Engineer: The target is ribosome-binding factor A from Planctomycetota: MSSRRLLKAAEAIREVVANAIVTEVRDPRVRDVTVIGVEVSPDMREAKVKVSVMGDETQKNLSLRGLQNSAGFLQSKIANRMDTRYTPKLRFEVDRGQENAMTVSEILARIQQEKEGATDDRDQNDSGEDATPHSND

The starting design is a 93-residue minibinder: SLEEFYEFVDGLADALIRDFKSMIRIFKKNPNAPKEKQLETIEKLKRHIDNLGVYVAEYVLLTDDKEAAQKLIDKYIEVANLHEELVSVYKSN

Predicted starting complex, target first:
């Protein structure tokens, strides 16, 4: 029962924070941030907010500082939406899972090599990228 | 590891699906919100789609697991469709 309540709290916090980051947070350091998930402590005093930040380590650190500077505002948004008497203190962490893969430069170089060496287009352009620019009419 | 990268991309895709669904509801509930703010939100979320697309492409290039790759591609398509829906709501407002 307590884990179900913690999961519901985490879901509510995630939605509030994610929407507010896009629509209301104006700190210029908070750029290209996506909330991946939220974990609420069993006593509901803290919430760890895992975020994805596009950019290098400098941008990630700037975004963390901007998010922490916005924590009070975000906590007030949570308090308005939740039915509990407490609002957890927010702590932000950057998800660094992209470090387990090719860099963007390596991906682009491989795509260019595939275009030069073959006409077969096996990259990810079936997901809304238009590799042929014309759908007539 | 490649498994950890999959979990990262999968988690990011799920997060974006939820963000777009929530924003579609917000746009529908607030049709009189300034159009400039709505467009700004769409543009911010579009950058996130582009970022996801890069990660999905990277995973597809690295993996031998075609089923896992297809799962991520399908989620990317779902995000793209939700973006089109959000734009459609914006145009109606």
């Amino acid at each position: 029962m307590s884990s179900r309540r913690l999961l519901k709290a985490a879901e509510a916090i995630r939605e509030v924070v994610a929407n507010a980051i896009v629509t209301e947070v104006r700190d210029p350091r908070v750029r290209d941030v996506t909330v991946i998930g939220v974990e609420v402590s069993p006593d509901m005093r803290e919430a760890k907010v895992k975020v994805s930040v596009m950019g290098d380590e400098t941008q990630k650190n700037l975004s963390l500082r901007g998010l922490q500077n916005s924590a009070g505002f975000l906590q007030s948004k949570i308090a308005n939406r939740m039915d509990t008497r407490y609002t957890p203190k927010l702590r932000f962490e950057v998800d660094r899972g992209q470090e387990n893969a090719m860099t963007v430069s390596e991906i682009l170089a491989r795509i260019q090599q595939e275009k030069e060496g073959a006409t077969d287009d096996r990259d990810q352009n079936d997901s809304g990228e238009d590799a042929t620019p014309h759908s007539n009419d | 590891s490649l498994e950890e990268f999959y979990e990262f991309v999968d988690g990011l895709a799920d997060a974006l699906i939820r963000d777009f669904k929530s924003m579609i509801r917000i746009f529908k509930k607030n049709p009189n919100a300034p159009k400039e703010k709505q467009l700004e939100t769409i543009e911010k979320l579009k950058r996130h789609i582009d970022n996801l697309g890069v990660y999905v492409a990277e995973y597809v290039l690295l993996t031998d697991d075609k089923e896992a790759a297809q799962k991520l591609i399908d989620k990317y398509i779902e995000v793209a469709n939700l973006h089109e829906e959000l734009v459609s709501v914006y145009k109606s407002n």

Where does it sit?

Analyst: Its first two helices cover the target's helix around Val22, the strand around Thr34, Met54, and the stretch from Asp95 to Ile107. The structures are modeled, and every verdict on binding is a prediction drawn from them, not a measurement.

Engineer: Take each binder mutation against the working design, the best so far. Should Arg47Ile count as a gain in binding?

Analyst: No, it brings a large predicted loss. Arg47, on binder helix 2, forms a salt bridge with target Asp32, despite lying near target Arg31. Isoleucine cannot keep that bridge, which may explain the loss, but the mutant has no reliable placement.

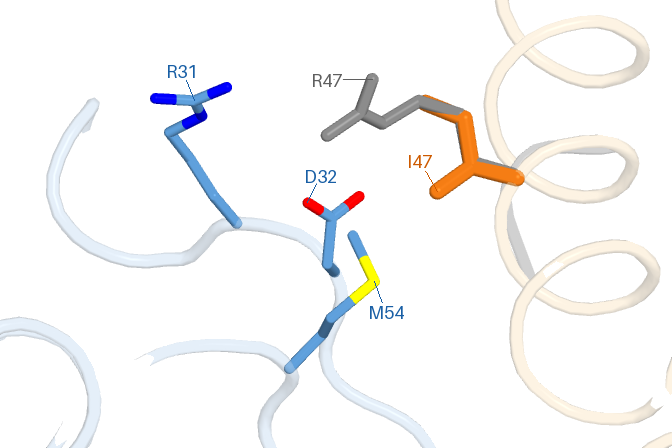
Arg47Ile near target Arg31 and Asp32, with the old side chain gray, the new one orange and target residues blue. Each close-up shows one of several predicted models, with close polar atoms joined by dashes; the text counts only contacts that most of the models share.

Engineer: How does Lys44Phe change binding?

Analyst: It sharply erodes predicted binding. Lys44, on binder helix 2 near target Arg26, hydrogen-bonds to the backbone of target Val22. A phenyl ring cannot donate that bond, and its own contacts are uncertain.

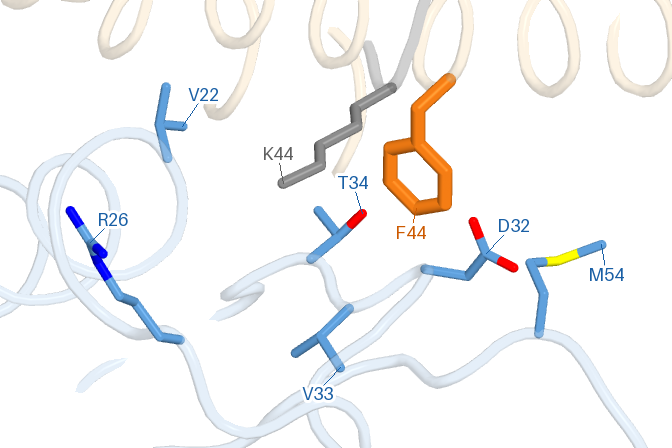
Lys44Phe near target Val22 and Arg26.

Engineer: Is Phe8Leu worse than the working design?

Analyst: Yes, it is predicted to be worse. Phe8, on binder helix 1, rests against target Asp95, Gly97 and Gln98. The mutant's pose is unresolved, but leucine may cover that surface less well than a flat ring.

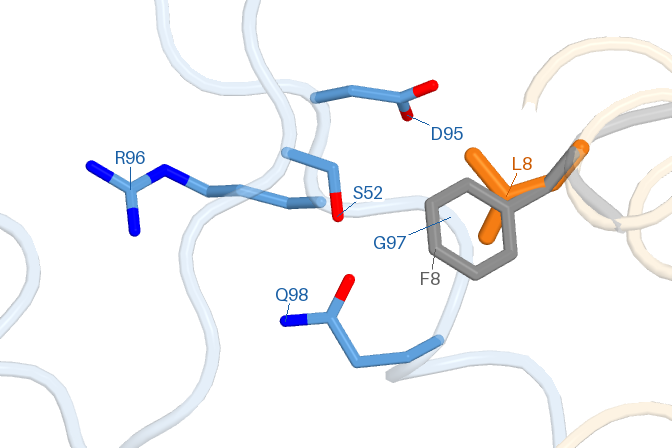
Phe8Leu near target Asp95, Gly97 and Gln98.

Engineer: Could Glu4Trp boost affinity?

Analyst: No, computed binding falls steeply. Glu4, on binder helix 1, only grazes target Asn100. With no dependable pose for the mutant, the contacts don't explain the drop.

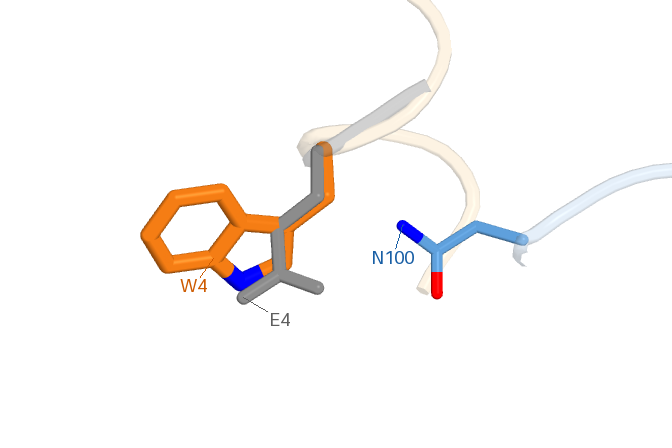
Glu4Trp near target Asn100.

Engineer: Is Glu40Arg likely to strengthen binding?

Analyst: No, it is expected to weaken it greatly. Glu40, on binder helix 2, forms a salt bridge with target Arg26. The new arrangement is uncertain, but reversing the charge probably turns attraction into repulsion.

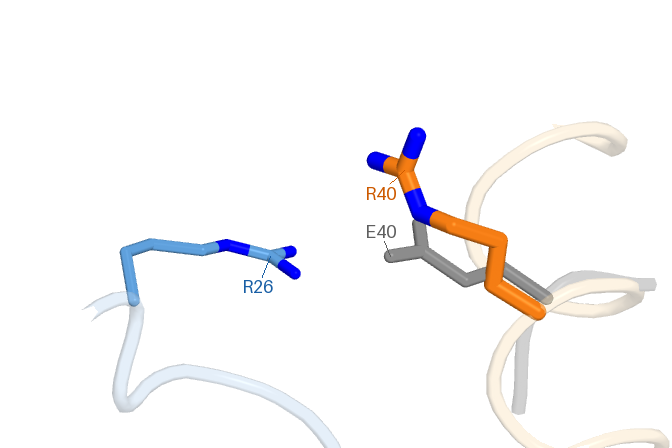
Glu40Arg near target Arg26.

Engineer: Is Lys44Glu a gain-of-binding mutant?

Analyst: No, it loses heavily in the prediction. An acid might seem suited to the nearby target Arg26, yet no convincing pose emerges. Glutamate cannot donate lysine's hydrogen bond to target Val22, which may contribute.

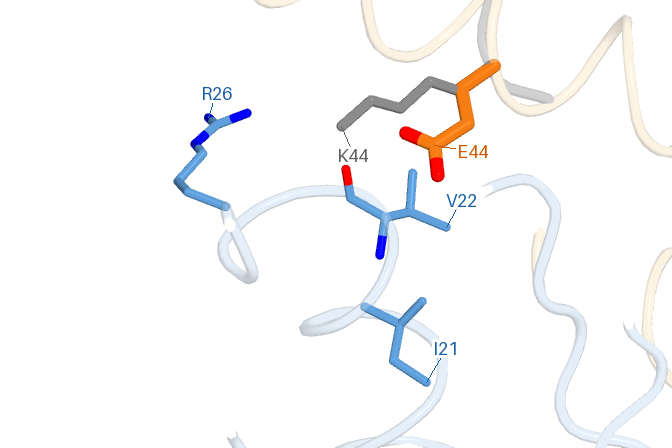
Lys44Glu near target Val22 and Arg26.

Engineer: Briefly, what does Asp19Met do?

Analyst: It erodes modeled binding. Asp19, on binder helix 1, makes only glancing contact with target Ala18 and Thr34. Methionine trades its charge for a longer nonpolar chain, but its placement is unclear and the cause stays open.

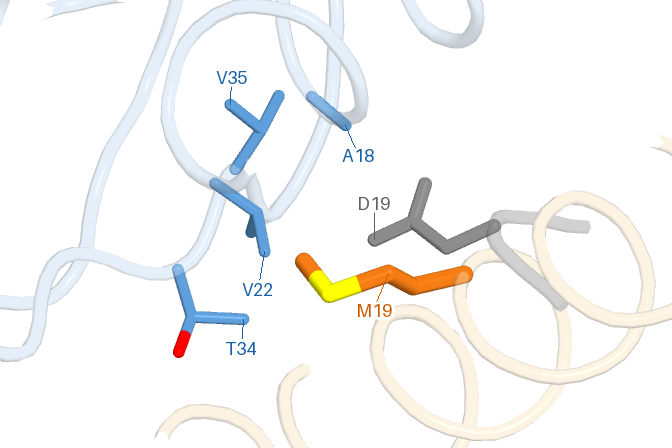
Asp19Met near target Ala18 and Thr34.

Engineer: Does Glu58Asp bind worse than the working design?

Analyst: Yes, far worse by prediction. Glu58, on binder helix 2, just reaches target Thr103. Aspartate keeps the charge but is one carbon shorter, so reach or helix stability may matter, though no trustworthy pose supports either.

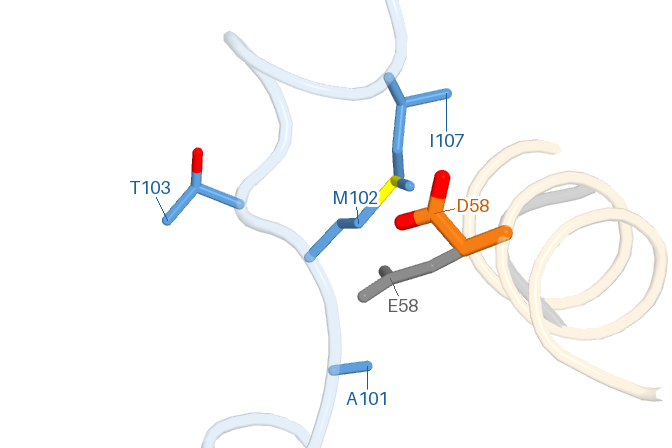
Glu58Asp near target Met102 and Thr103.

Engineer: Could Lys44Met raise affinity?

Analyst: No, predicted binding drops a long way. Methionine keeps a long, flexible chain and removes the positive charge near target Arg26, but its contacts are unsettled. Shape alone apparently cannot replace lysine and its amino group.

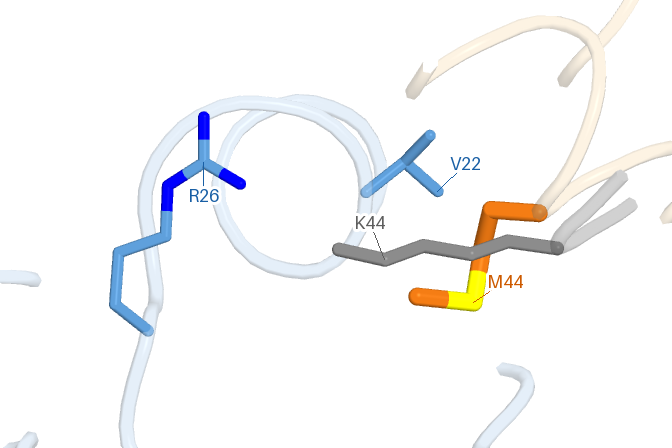
Lys44Met near target Val22 and Arg26.

Engineer: Is Phe5Met likely to tighten binding?

Analyst: No, the prediction is much weaker binding. Phe5, on binder helix 1, lies against target Gln98 and Ala101. The mutant cannot be placed with confidence, but since methionine is also nonpolar, the ring's shape probably matters.

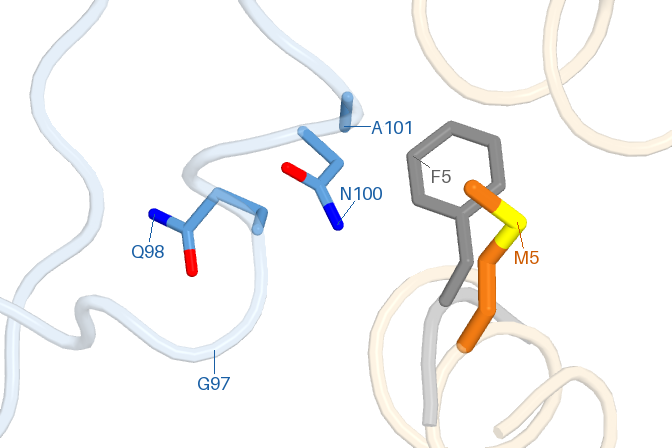
Phe5Met near target Gln98 and Ala101.

Engineer: Should His48Asn count as a gain?

Analyst: Yes, a large predicted gain. His48, on binder helix 2, leans on target Asp32 and hydrogen-bonds to target Thr34. Asparagine bonds to the backbone of target Val33, and binder Tyr55 gains contact with target Met54. The smaller amide may fit the strand's backbone better, letting the helix settle. This mutant becomes the working design.

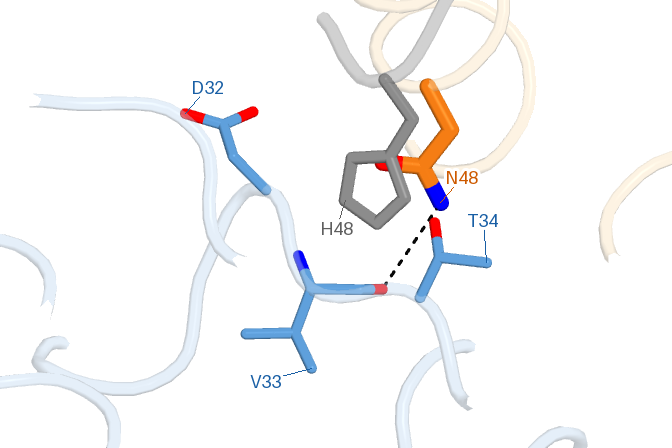
His48Asn near target Asp32, Val33 and Thr34.

Engineer: How does Arg18Leu change binding?

Analyst: It boosts predicted binding. Arg18, on binder helix 1, hydrogen-bonds to the backbone of target Ile36 but presses against target Arg14, a like charge. Leucine gives up the bond and keeps the packing, plausibly relieving repulsion. Binder Ala15 also trades its contact with target Ile36 for a hydrogen bond from its own backbone to target Arg14. The mutation is carried forward.

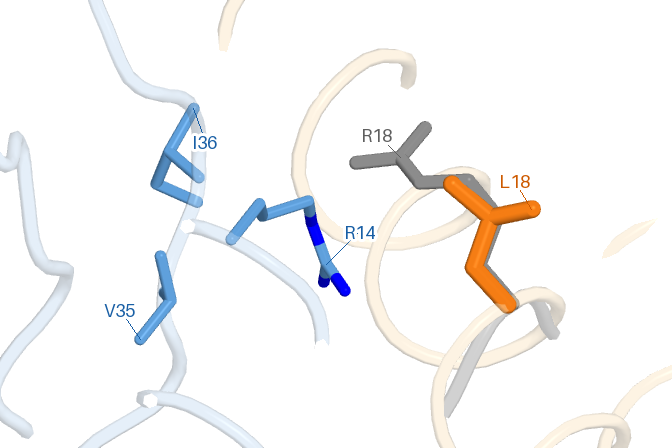
Arg18Leu near target Arg14 and Ile36.

Engineer: Is Ser1Phe worse than the working design?

Analyst: Yes, its modeled binding is worse. Ser1, at the binder's tip, brushes target Asn100, whereas phenylalanine lies against target Val104. Binder Thr41 and Leu62 also pick up target Thr23 and Leu108, respectively. These added contacts don't explain the loss.

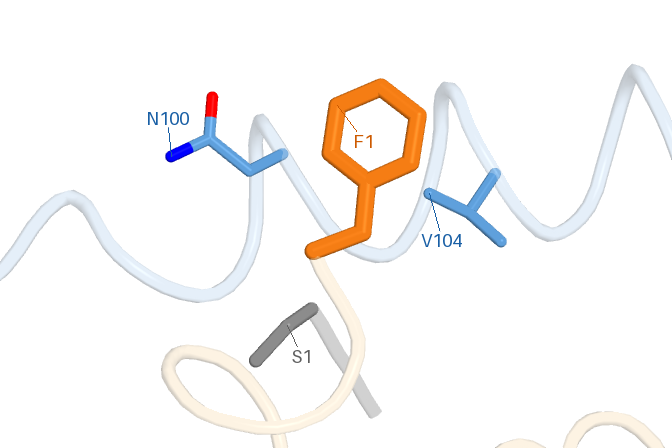
Ser1Phe near target Asn100 and Val104.

Engineer: Could Lys44Phe boost affinity now that Asn48 and Leu18 are in the binder?

Analyst: No, it again cuts predicted binding severely. Here both lysine and phenylalanine pack against target Val22, and the ring removes the like charge near target Arg26. The contacts offer no clear cause, and the hydrogen bond seen earlier cannot be the whole reason lysine is favored.

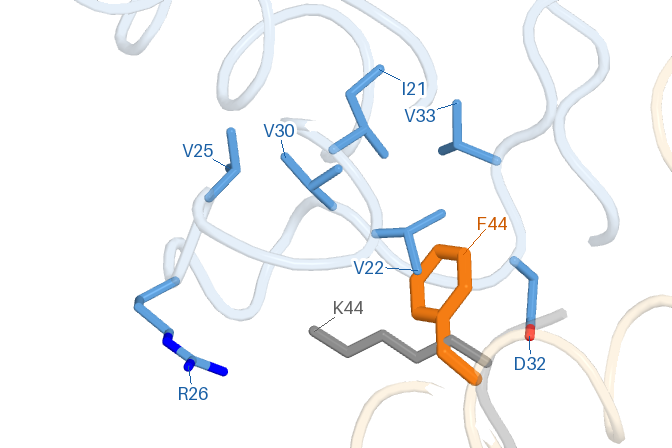
Lys44Phe near target Val22, Val25 and Arg26.

Engineer: Is Ile77Lys likely to strengthen binding?

Analyst: No, it is predicted to be about neutral. The position is on binder helix 3, where neither side chain keeps contact with the target, which probably explains the tolerance. The working design retains isoleucine.

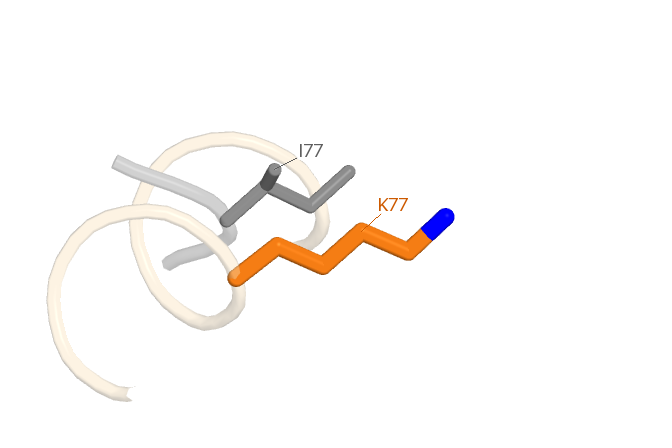
Ile77Lys, with no target residue close enough to draw.

Engineer: Is Leu62Gln a gain-of-binding mutant?

Analyst: Yes, it gains predicted binding. Leu62, on binder helix 2, packs against target Met102. Glutamine keeps that contact, hydrogen-bonds to the same residue's backbone and reaches target Ile107. Binder Glu58 also settles against target Thr103 and Val104, bonding to the latter's backbone. A chain that packs and ends in an amide seems to suit this mixed surface, and the mutation is kept.

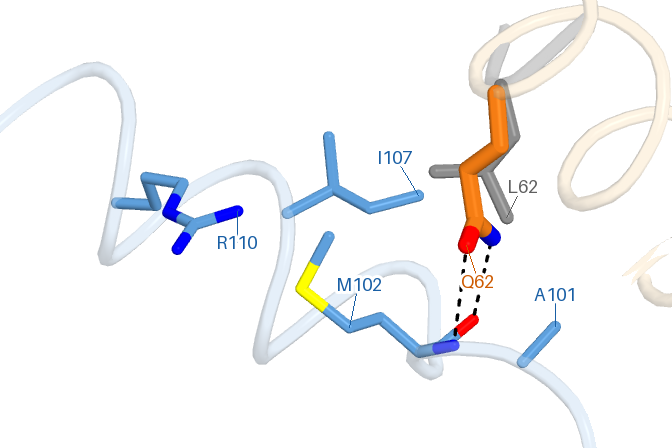
Leu62Gln near target Met102 and Ile107.

Engineer: Which design comes out best overall?

Analyst: His48Asn/Arg18Leu/Leu62Gln, which has a confidently modeled interface and is predicted to bind far better than the start: SLEEFYEFVDGLADALILDFKSMIRIFKKNPNAPKEKQLETIEKLKRNIDNLGVYVAEYVLQTDDKEAAQKLIDKYIEVANLHEELVSVYKSN

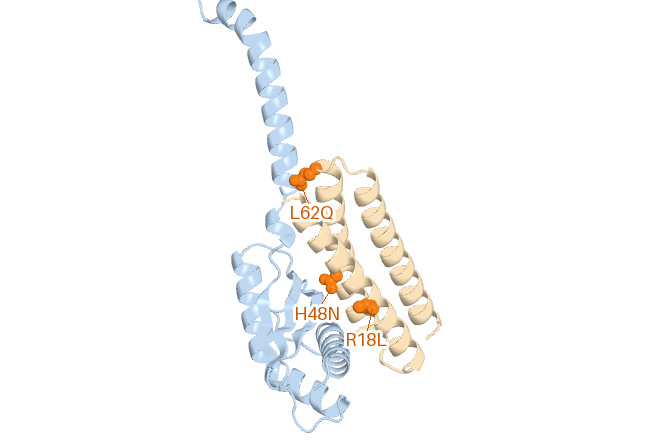
The final complex, with the target pale blue, the binder pale orange and the His48Asn/Arg18Leu/Leu62Gln side chains as orange spheres.

Engineer: So what does this target want from a binder?

Analyst: The predictions favor amides that reach its backbone: binder Asn48 at target Val33, with a further bond to target Thr34 in the final model, and binder Gln62 at target Met102. They favor aromatic rings at binder positions 5 and 8, around target Gln98, and leucine over arginine at 18, beside target Arg14.

They also favor keeping several charged binder residues. In the final model, Asp19 pairs with target Arg14, Arg47 pairs with target Asp32, Lys44 lies on target Val22, and Glu58 reaches target Val104. Binder Leu12, Leu16 and Leu45 supply packing around target Thr34 and Val22, though no mutant probes them.

On the binder, the predictions argue against arginine at 40, facing target Arg26, against large aromatics at 1 and 4, against shortening Glu58, and against replacing Lys44 merely because a like charge sits nearby.